The surface this minibinder covers on its target, the regulator of nucleoside diphosphate kinase from Planctomycetia, is assembled from helices, strands and the loops between them. Aromatic and aliphatic side chains make up much of it, with a few polar and charged groups among them. The binder is 63 residues long and meets this surface with its second and third helices and the loop that joins them. Every structure here is computed, and every binding outcome is inferred from those models rather than measured.

The target sequence: MVTKRQIIISKGDHERLKNLFFSGVAATFSDKPYLQSLQGELDSARILLPEEIPPDIVTMNSTIRLRQLHSKEIETYTLVFPADANIAEGKLSVLAPIGTAILGYRVGDRVEWQVPSGAIQFKIEELVFQPERDGVVV

The starting binder: SEEEVRKRAKELLKENPEVTEEEFEKEYEMKIKRHGDNAETFGADPWLIVQNIKVKKKAEAAQ

Predicted complex (target, then binder):
Amino acid sequence: MVTKRQIIISKGDHERLKNLFFSGVAATFSDKPYLQSLQGELDSARILLPEEIPPDIVTMNSTIRLRQLHSKEIETYTLVFPADANIAEGKLSVLAPIGTAILGYRVGDRVEWQVPSGAIQFKIEELVFQPERDGVVV
Amino acid sequence: SEEEVRKRAKELLKENPEVTEEEFEKEYEMKIKRHGDNAETFGADPWLIVQNIKVKKKAEAAQ
Repeated sequence: MVTKRQIIISKGDHERLKNLFFSGVAATFSDKPYLQSLQGELDSARILLPEEIPPDIVTMNSTIRLRQLHSKEIETYTLVFPADANIAEGKLSVLAPIGTAILGYRVGDRVEWQVPSGAIQFKIEELVFQPERDGVVV
Repeated sequence: SEEEVRKRAKELLKENPEVTEEEFEKEYEMKIKRHGDNAETFGADPWLIVQNIKVKKKAEAAQ
């Protein structure tokens, strides 16, 4: 039995993500289980004001270090909305499988999903920048 | 396979003329080079690449 953990998300991020899902992409959710899972997490998320967000939560526009547990490689990404995605700048779309797995989780959490080559595990090693903690929040 | 990915991409590009083959290829190749075996995990799926480009272009046009 696996109990789904409740993600933590800011009110503004929650509204923008829901708008993204409802902006005409509904038909595409039927083919992508990880996007359906994120939508469910958003429906049951704990919604907090920006000043209430714990400092170790991965939020939109946060910069994180991800460690792949098998290879022990660590890479840095900024989790962004799709319009801001840019692989050369390390800006990872929240709609990519890894993005959907880390949003709203904490530093130290391990995330996993299935790919054709098997199960891949990552650890959220560090939250280098969090807008709610380190920047200007709208 | 890569051949199947490219066939799927060709179909998607026909249905989405605002996305160029050059834009798709750039994104796909970058993801493959950057992530290797993890590429799908980081979004190297033809459908997702096309959708992300569409969303980006729509956002740029709205500004």

What does Thr41Leu do in the binder's connecting loop? It is predicted to boost binding. Threonine touches the target's Ile98 and Trp113, and its backbone hydrogen-bonds to that of Ile98. Leucine keeps all of this and also reaches Pro97 and Phe122, although binder Phe42 loses touch with target Leu92. A larger nonpolar side chain probably suits this greasy pocket better, and Leu41 enters the working design.

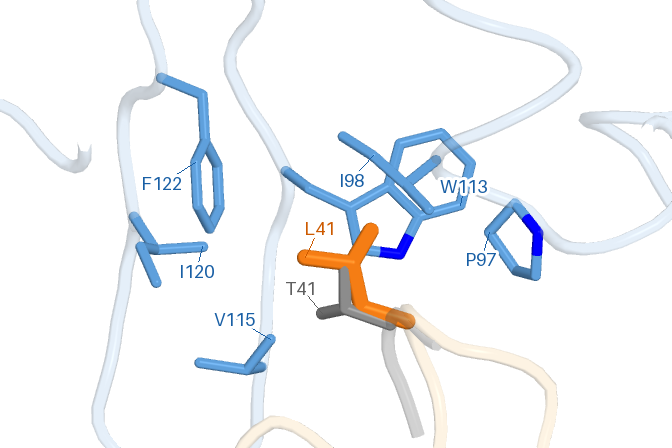
Thr41Leu, with the old side chain in gray, the new one in orange, and target residues including Pro97, Ile98, Trp113 and Phe122 in blue. Here and below, any dashes link polar atoms that lie close in one sampled model; the discussion ignores those that don't recur across predictions.

How does Asn52Trp fare in the third helix? Predicted affinity stays about the same. Asparagine only grazes the target's Pro82, Ala85 and Ser93, whereas tryptophan rests against Ala85 and hydrogen-bonds to the backbone at Pro82 and Ala85. The binder's Val55 and Lys56 lose some packing nearby, which may cancel the gain. Asn52 stays.

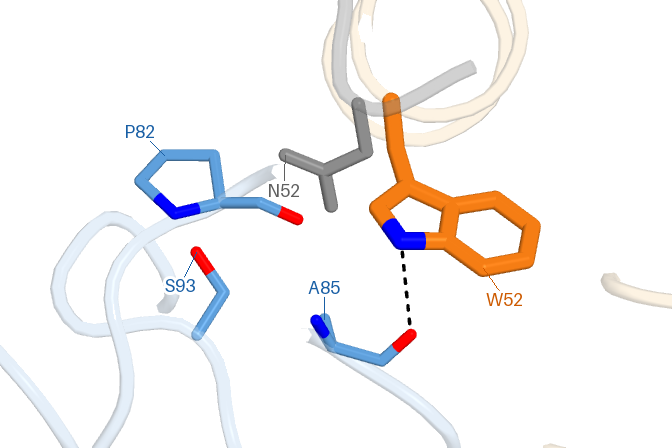
Asn52Trp beside the target's Pro82, Ala85 and Ser93.

What about Trp47Gln, earlier in the same helix? The variant scores level with the working design and is not kept. Tryptophan lies against the target's Val25, Thr28, Phe29 and Lys32, with a hydrogen bond to Thr28. Glutamine touches and hydrogen-bonds to Lys32 alone, so the big ring seems to contribute less than its footprint suggests.

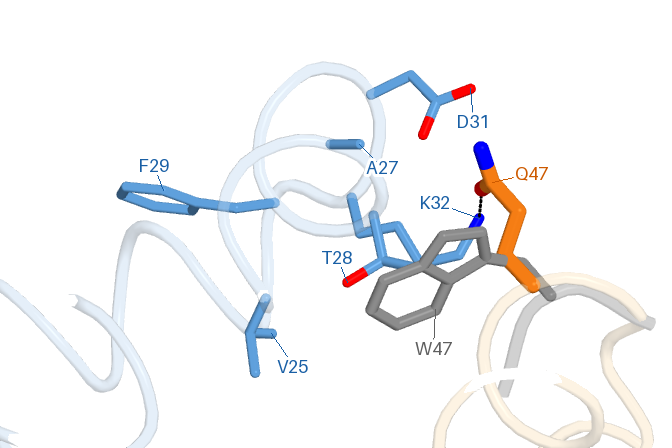
Trp47Gln near the target's Val25, Thr28, Phe29 and Lys32.

One helical turn along, what comes of Gln51Phe? Predicted affinity increases. Glutamine hardly reaches the target's Val25, but phenylalanine settles against Val25, Pro82 and Leu95. Elsewhere, binder Arg34 gains a hydrogen bond to the backbone of target Ile87. The likely benefit is that the ring covers a nonpolar patch that the amide leaves open. Phe51 is carried forward.

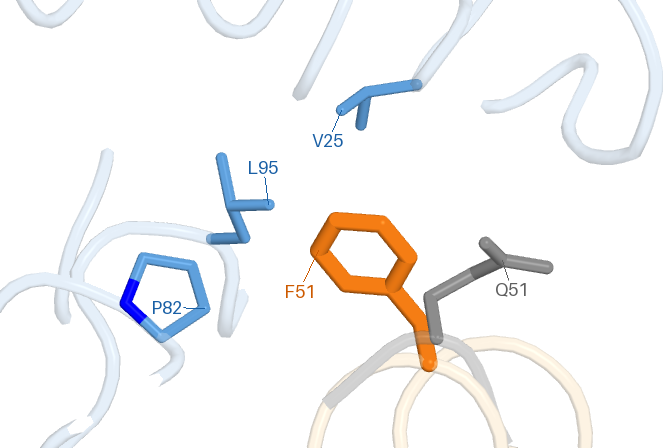
Gln51Phe with the target's Val25, Pro82 and Leu95.

Does Asp45Tyr in the binder's loop make a difference? Predicted binding is essentially unchanged. Aspartate forms a salt bridge with the target's Lys32, and tyrosine gives that up to lean on Tyr34 and Pro97. This looks like an even trade of charge pairing for packing, and the working design keeps Asp45.

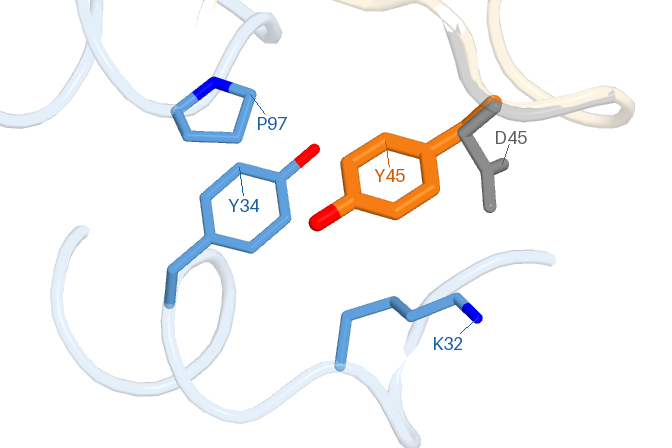
Asp45Tyr alongside the target's Lys32, Tyr34 and Pro97.

What happens when the loop takes Leu41Lys? This replacement is predicted to destabilize the complex severely. Leucine sits among the target's Pro97, Ile98, Trp113 and Phe122, but with lysine the binder cannot be placed reliably, so there are no new contacts to read. The cost of burying a charge in a nonpolar pocket is a plausible cause. Leu41 remains.

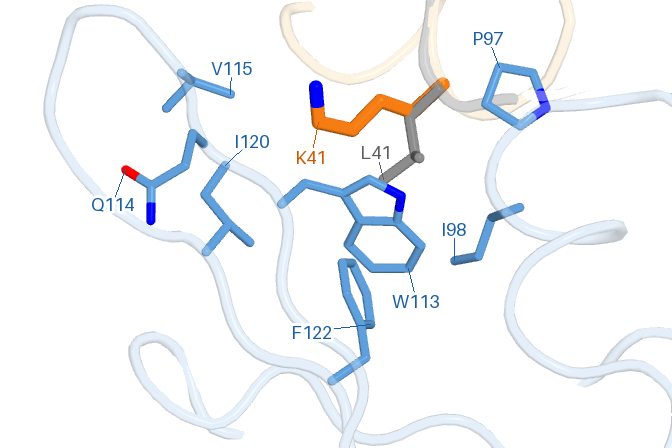
Leu41Lys with target residues including Pro97, Ile98, Trp113 and Phe122.

How does the third helix respond to Leu48Asp? The change is predicted to impair binding and is dropped. Leucine contacts the target's Leu95 and Ala96, while aspartate leaves them and hydrogen-bonds to Tyr34. That bond apparently cannot repay the lost hydrophobic contact and the cost of drawing a carboxylate away from water.

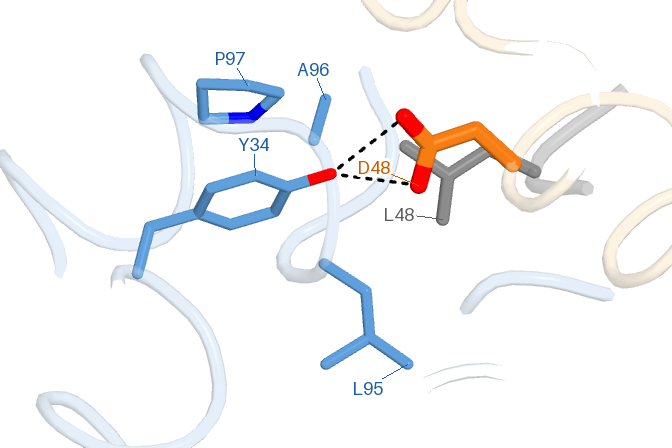
Leu48Asp near the target's Tyr34, Leu95, Ala96 and Pro97.

What if Phe42Tyr in the loop and Phe51Tyr in the third helix come together? The pair scores about even with the working design. Tyr42 retains the target's Tyr77 and Ile98 and adds a hydrogen bond to Glu75, but loses Phe122. Tyr51 holds on to the target's Pro82 and Leu95 and lets go of Val25. The added hydroxyls seem tolerated, at least in combination, and both phenylalanines stay.

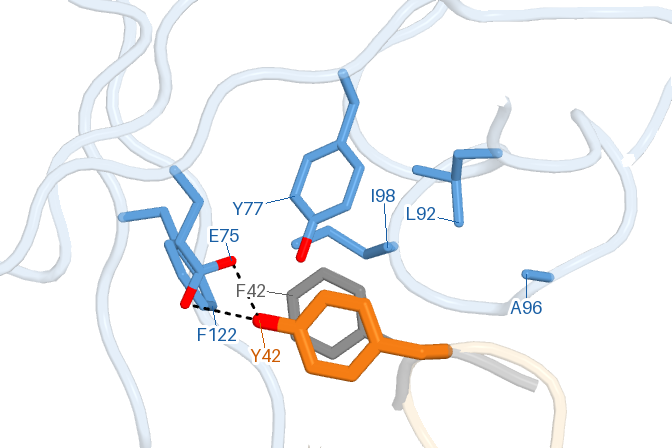
Phe42Tyr among target residues including Glu75, Tyr77, Ile98 and Phe122.

Where does pairing Leu41Trp in the loop with Lys56Ser in the third helix lead? Predicted affinity decreases, and neither is kept. Tryptophan preserves leucine's contacts and extends to the target's Val111 and Glu112. Serine touches target Ala83 but lacks lysine's hydrogen bond to the backbone of Ala85. A crowded pocket or the missing bond could be responsible, and this trial cannot separate them.

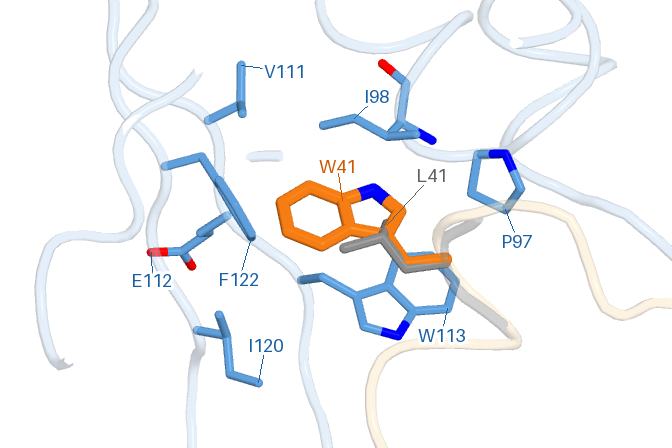
Leu41Trp with target residues including Ile98, Val111, Glu112 and Trp113.

And Leu41Tyr on its own? It leaves predicted affinity about where it is. Like leucine, tyrosine meets the target's Pro97, Ile98, Trp113 and Phe122 and maintains the backbone hydrogen bond to Ile98. The pocket appears to accept an aromatic ring without rewarding it, so the working design retains leucine.

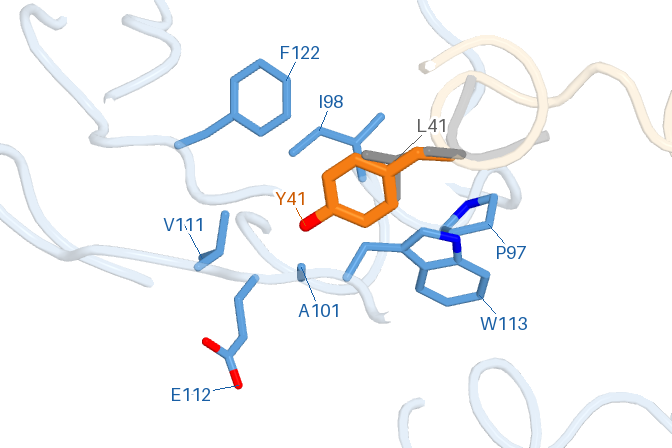
Leu41Tyr beside target residues including Pro97, Ile98, Trp113 and Phe122.

What is the effect of Glu27Leu in the second helix together with Val55Trp in the third? The combination scores below the working design and is set aside. Glutamate just brushes the target's Ile87, and leucine finds no lasting partner. Valine contacts the target's Pro82 and Ala83, whereas tryptophan trades Pro82 for Ser23. The bulky ring may fit poorly, though either replacement could account for the decline.

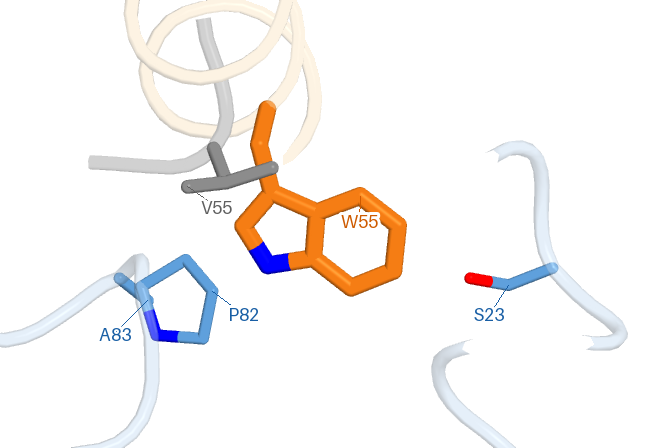
Val55Trp near the target's Ser23, Pro82 and Ala83.

Does Glu40Pro in the loop shift anything? Modelled binding holds steady. Both glutamate and proline make only glancing contact with the target's Pro97, which suggests that this side chain matters little to the interface. Glu40 is left in place.

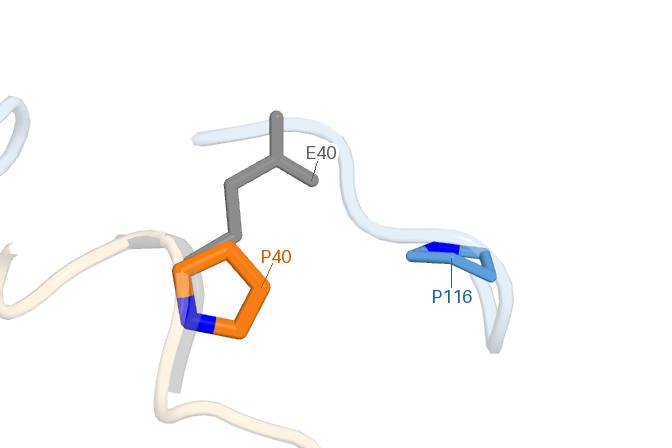
Glu40Pro shown with the target's Pro116.

How does Phe42His play out in the same loop? It is predicted to diminish binding sharply, so Phe42 stays. Phenylalanine nestles against the target's Tyr77, Ile98 and Phe122. Histidine keeps Tyr77 and Ile98, loses Phe122, and hydrogen-bonds to Glu75 and Tyr77. Tyrosine shows much the same pattern without a penalty in its paired trial, so the contacts alone do not explain the drop. Perhaps the smaller, more polar ring is a poor match for this hydrophobic spot.

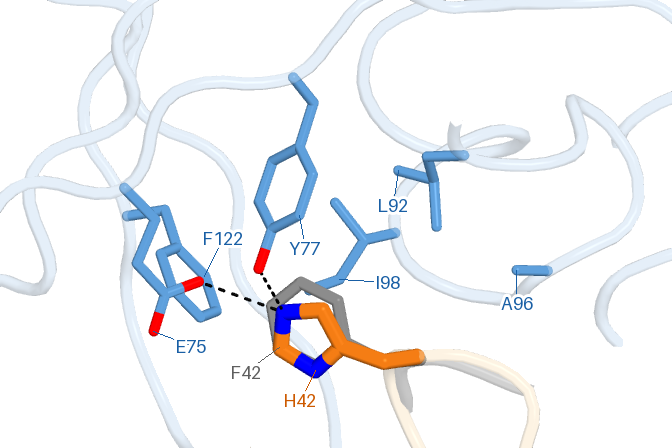
Phe42His with target residues including Glu75, Tyr77, Ile98 and Phe122.

What follows from putting both Trp47Asp and Val55Glu in the third helix? Together they are predicted to stabilize the complex, and both join the working design. Trp47 by now touches only the target's Val25, and aspartate merely skims Phe29. Glu55 lies against the target's Pro82 and Ala83, as valine does. The new contacts arise elsewhere: binder Leu48 and Phe51 reach target Phe29, and binder Asn52 meets target Pro82. The helix may be seating more closely, but neither replacement can take the credit alone.

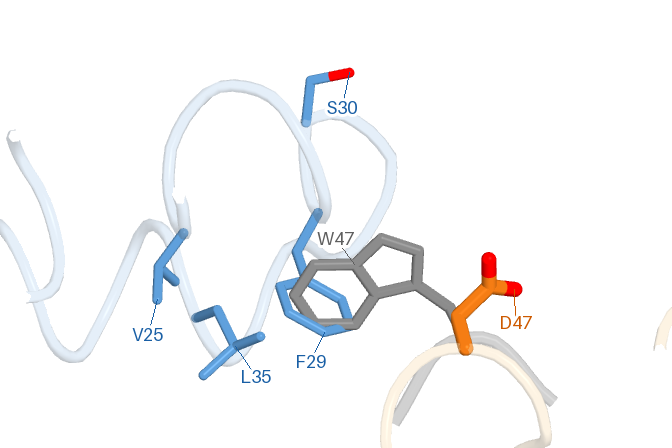
Trp47Asp near the target's Val25, Phe29, Ser30 and Leu35.

Over in the second helix, what does Lys31Ile bring? It is predicted to improve binding and is carried forward. Both side chains rest on the target's Ile87, and binder His35 loses its packing against target Tyr77, so the contacts offer no clear explanation. A branched hydrocarbon may simply partner Ile87 better than a flexible, charged lysine does.

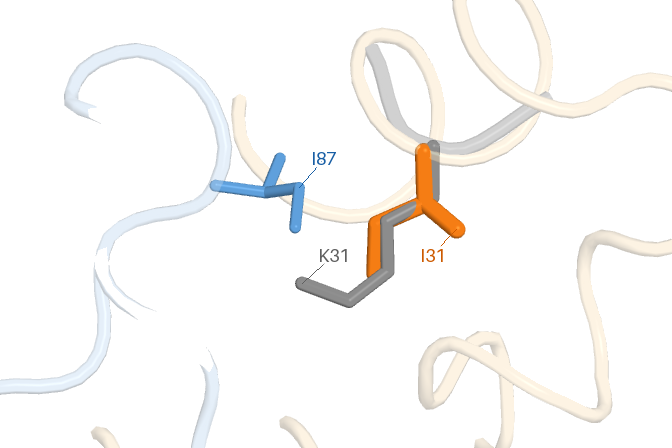
Lys31Ile next to the target's Ile87.

What does Glu55Tyr do in the third helix? Predicted affinity decreases steeply, and Glu55 stays. Tyrosine keeps glutamate's contacts with the target's Pro82 and Ala83 and adds Leu20, while binder Phe51 picks up target Thr28. These additions do not account for the result. Losing the charge may matter, or a large ring may disturb how the helix sits, which would also fit the earlier trial containing Val55Trp.

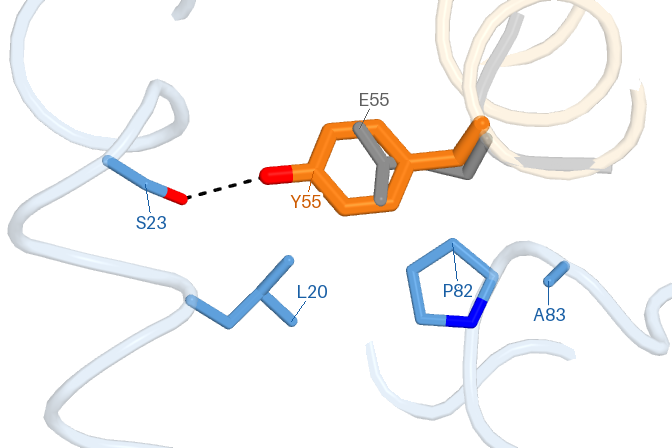
Glu55Tyr with the target's Leu20, Ser23, Pro82 and Ala83.

The best design in the series combines Lys31Ile, Thr41Leu, Trp47Asp, Gln51Phe and Val55Glu. It scores far above the start in predicted binding, and its interface is modelled with confidence.

Its sequence: SEEEVRKRAKELLKENPEVTEEEFEKEYEMIIKRHGDNAELFGADPDLIVFNIKEKKKAEAAQ

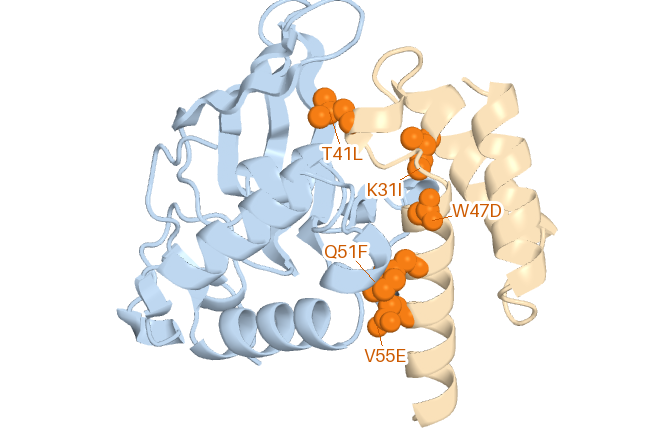
The whole final complex, with the target in pale blue, the binder in pale orange, and the side chains that differ from the start as orange spheres.

For this target, the predictions favor a binder that puts hydrophobic side chains on a few nonpolar patches. In the binder's loop, that means leucine at position 41, with tyrosine about as good, filling the pocket formed by the target's Pro97, Ile98, Trp113 and Phe122 while the backbone hydrogen-bonds to Ile98. Beside it, position 42 calls for phenylalanine, or possibly tyrosine, against the target's Tyr77 and Ile98. In the third helix, the binder's Leu48 and Phe51 cover the target surface around Val25, Phe29, Pro82 and Leu95, and in the second, Ile31 is favored over lysine against target Ile87.

Around these anchors, the models prefer the binder's Asp47 and Glu55 as a pair and are indifferent to the replacements tried at positions 40, 45 and 52. They disfavor lysine at 41, aspartate at 48, histidine at 42 and tyrosine at 55, and less certainly tryptophan at 41 or 55. Extra contacts and new hydrogen bonds are poor guides by themselves, since predicted binding here seems to depend more on matching each side chain's size and polarity to the patch it faces.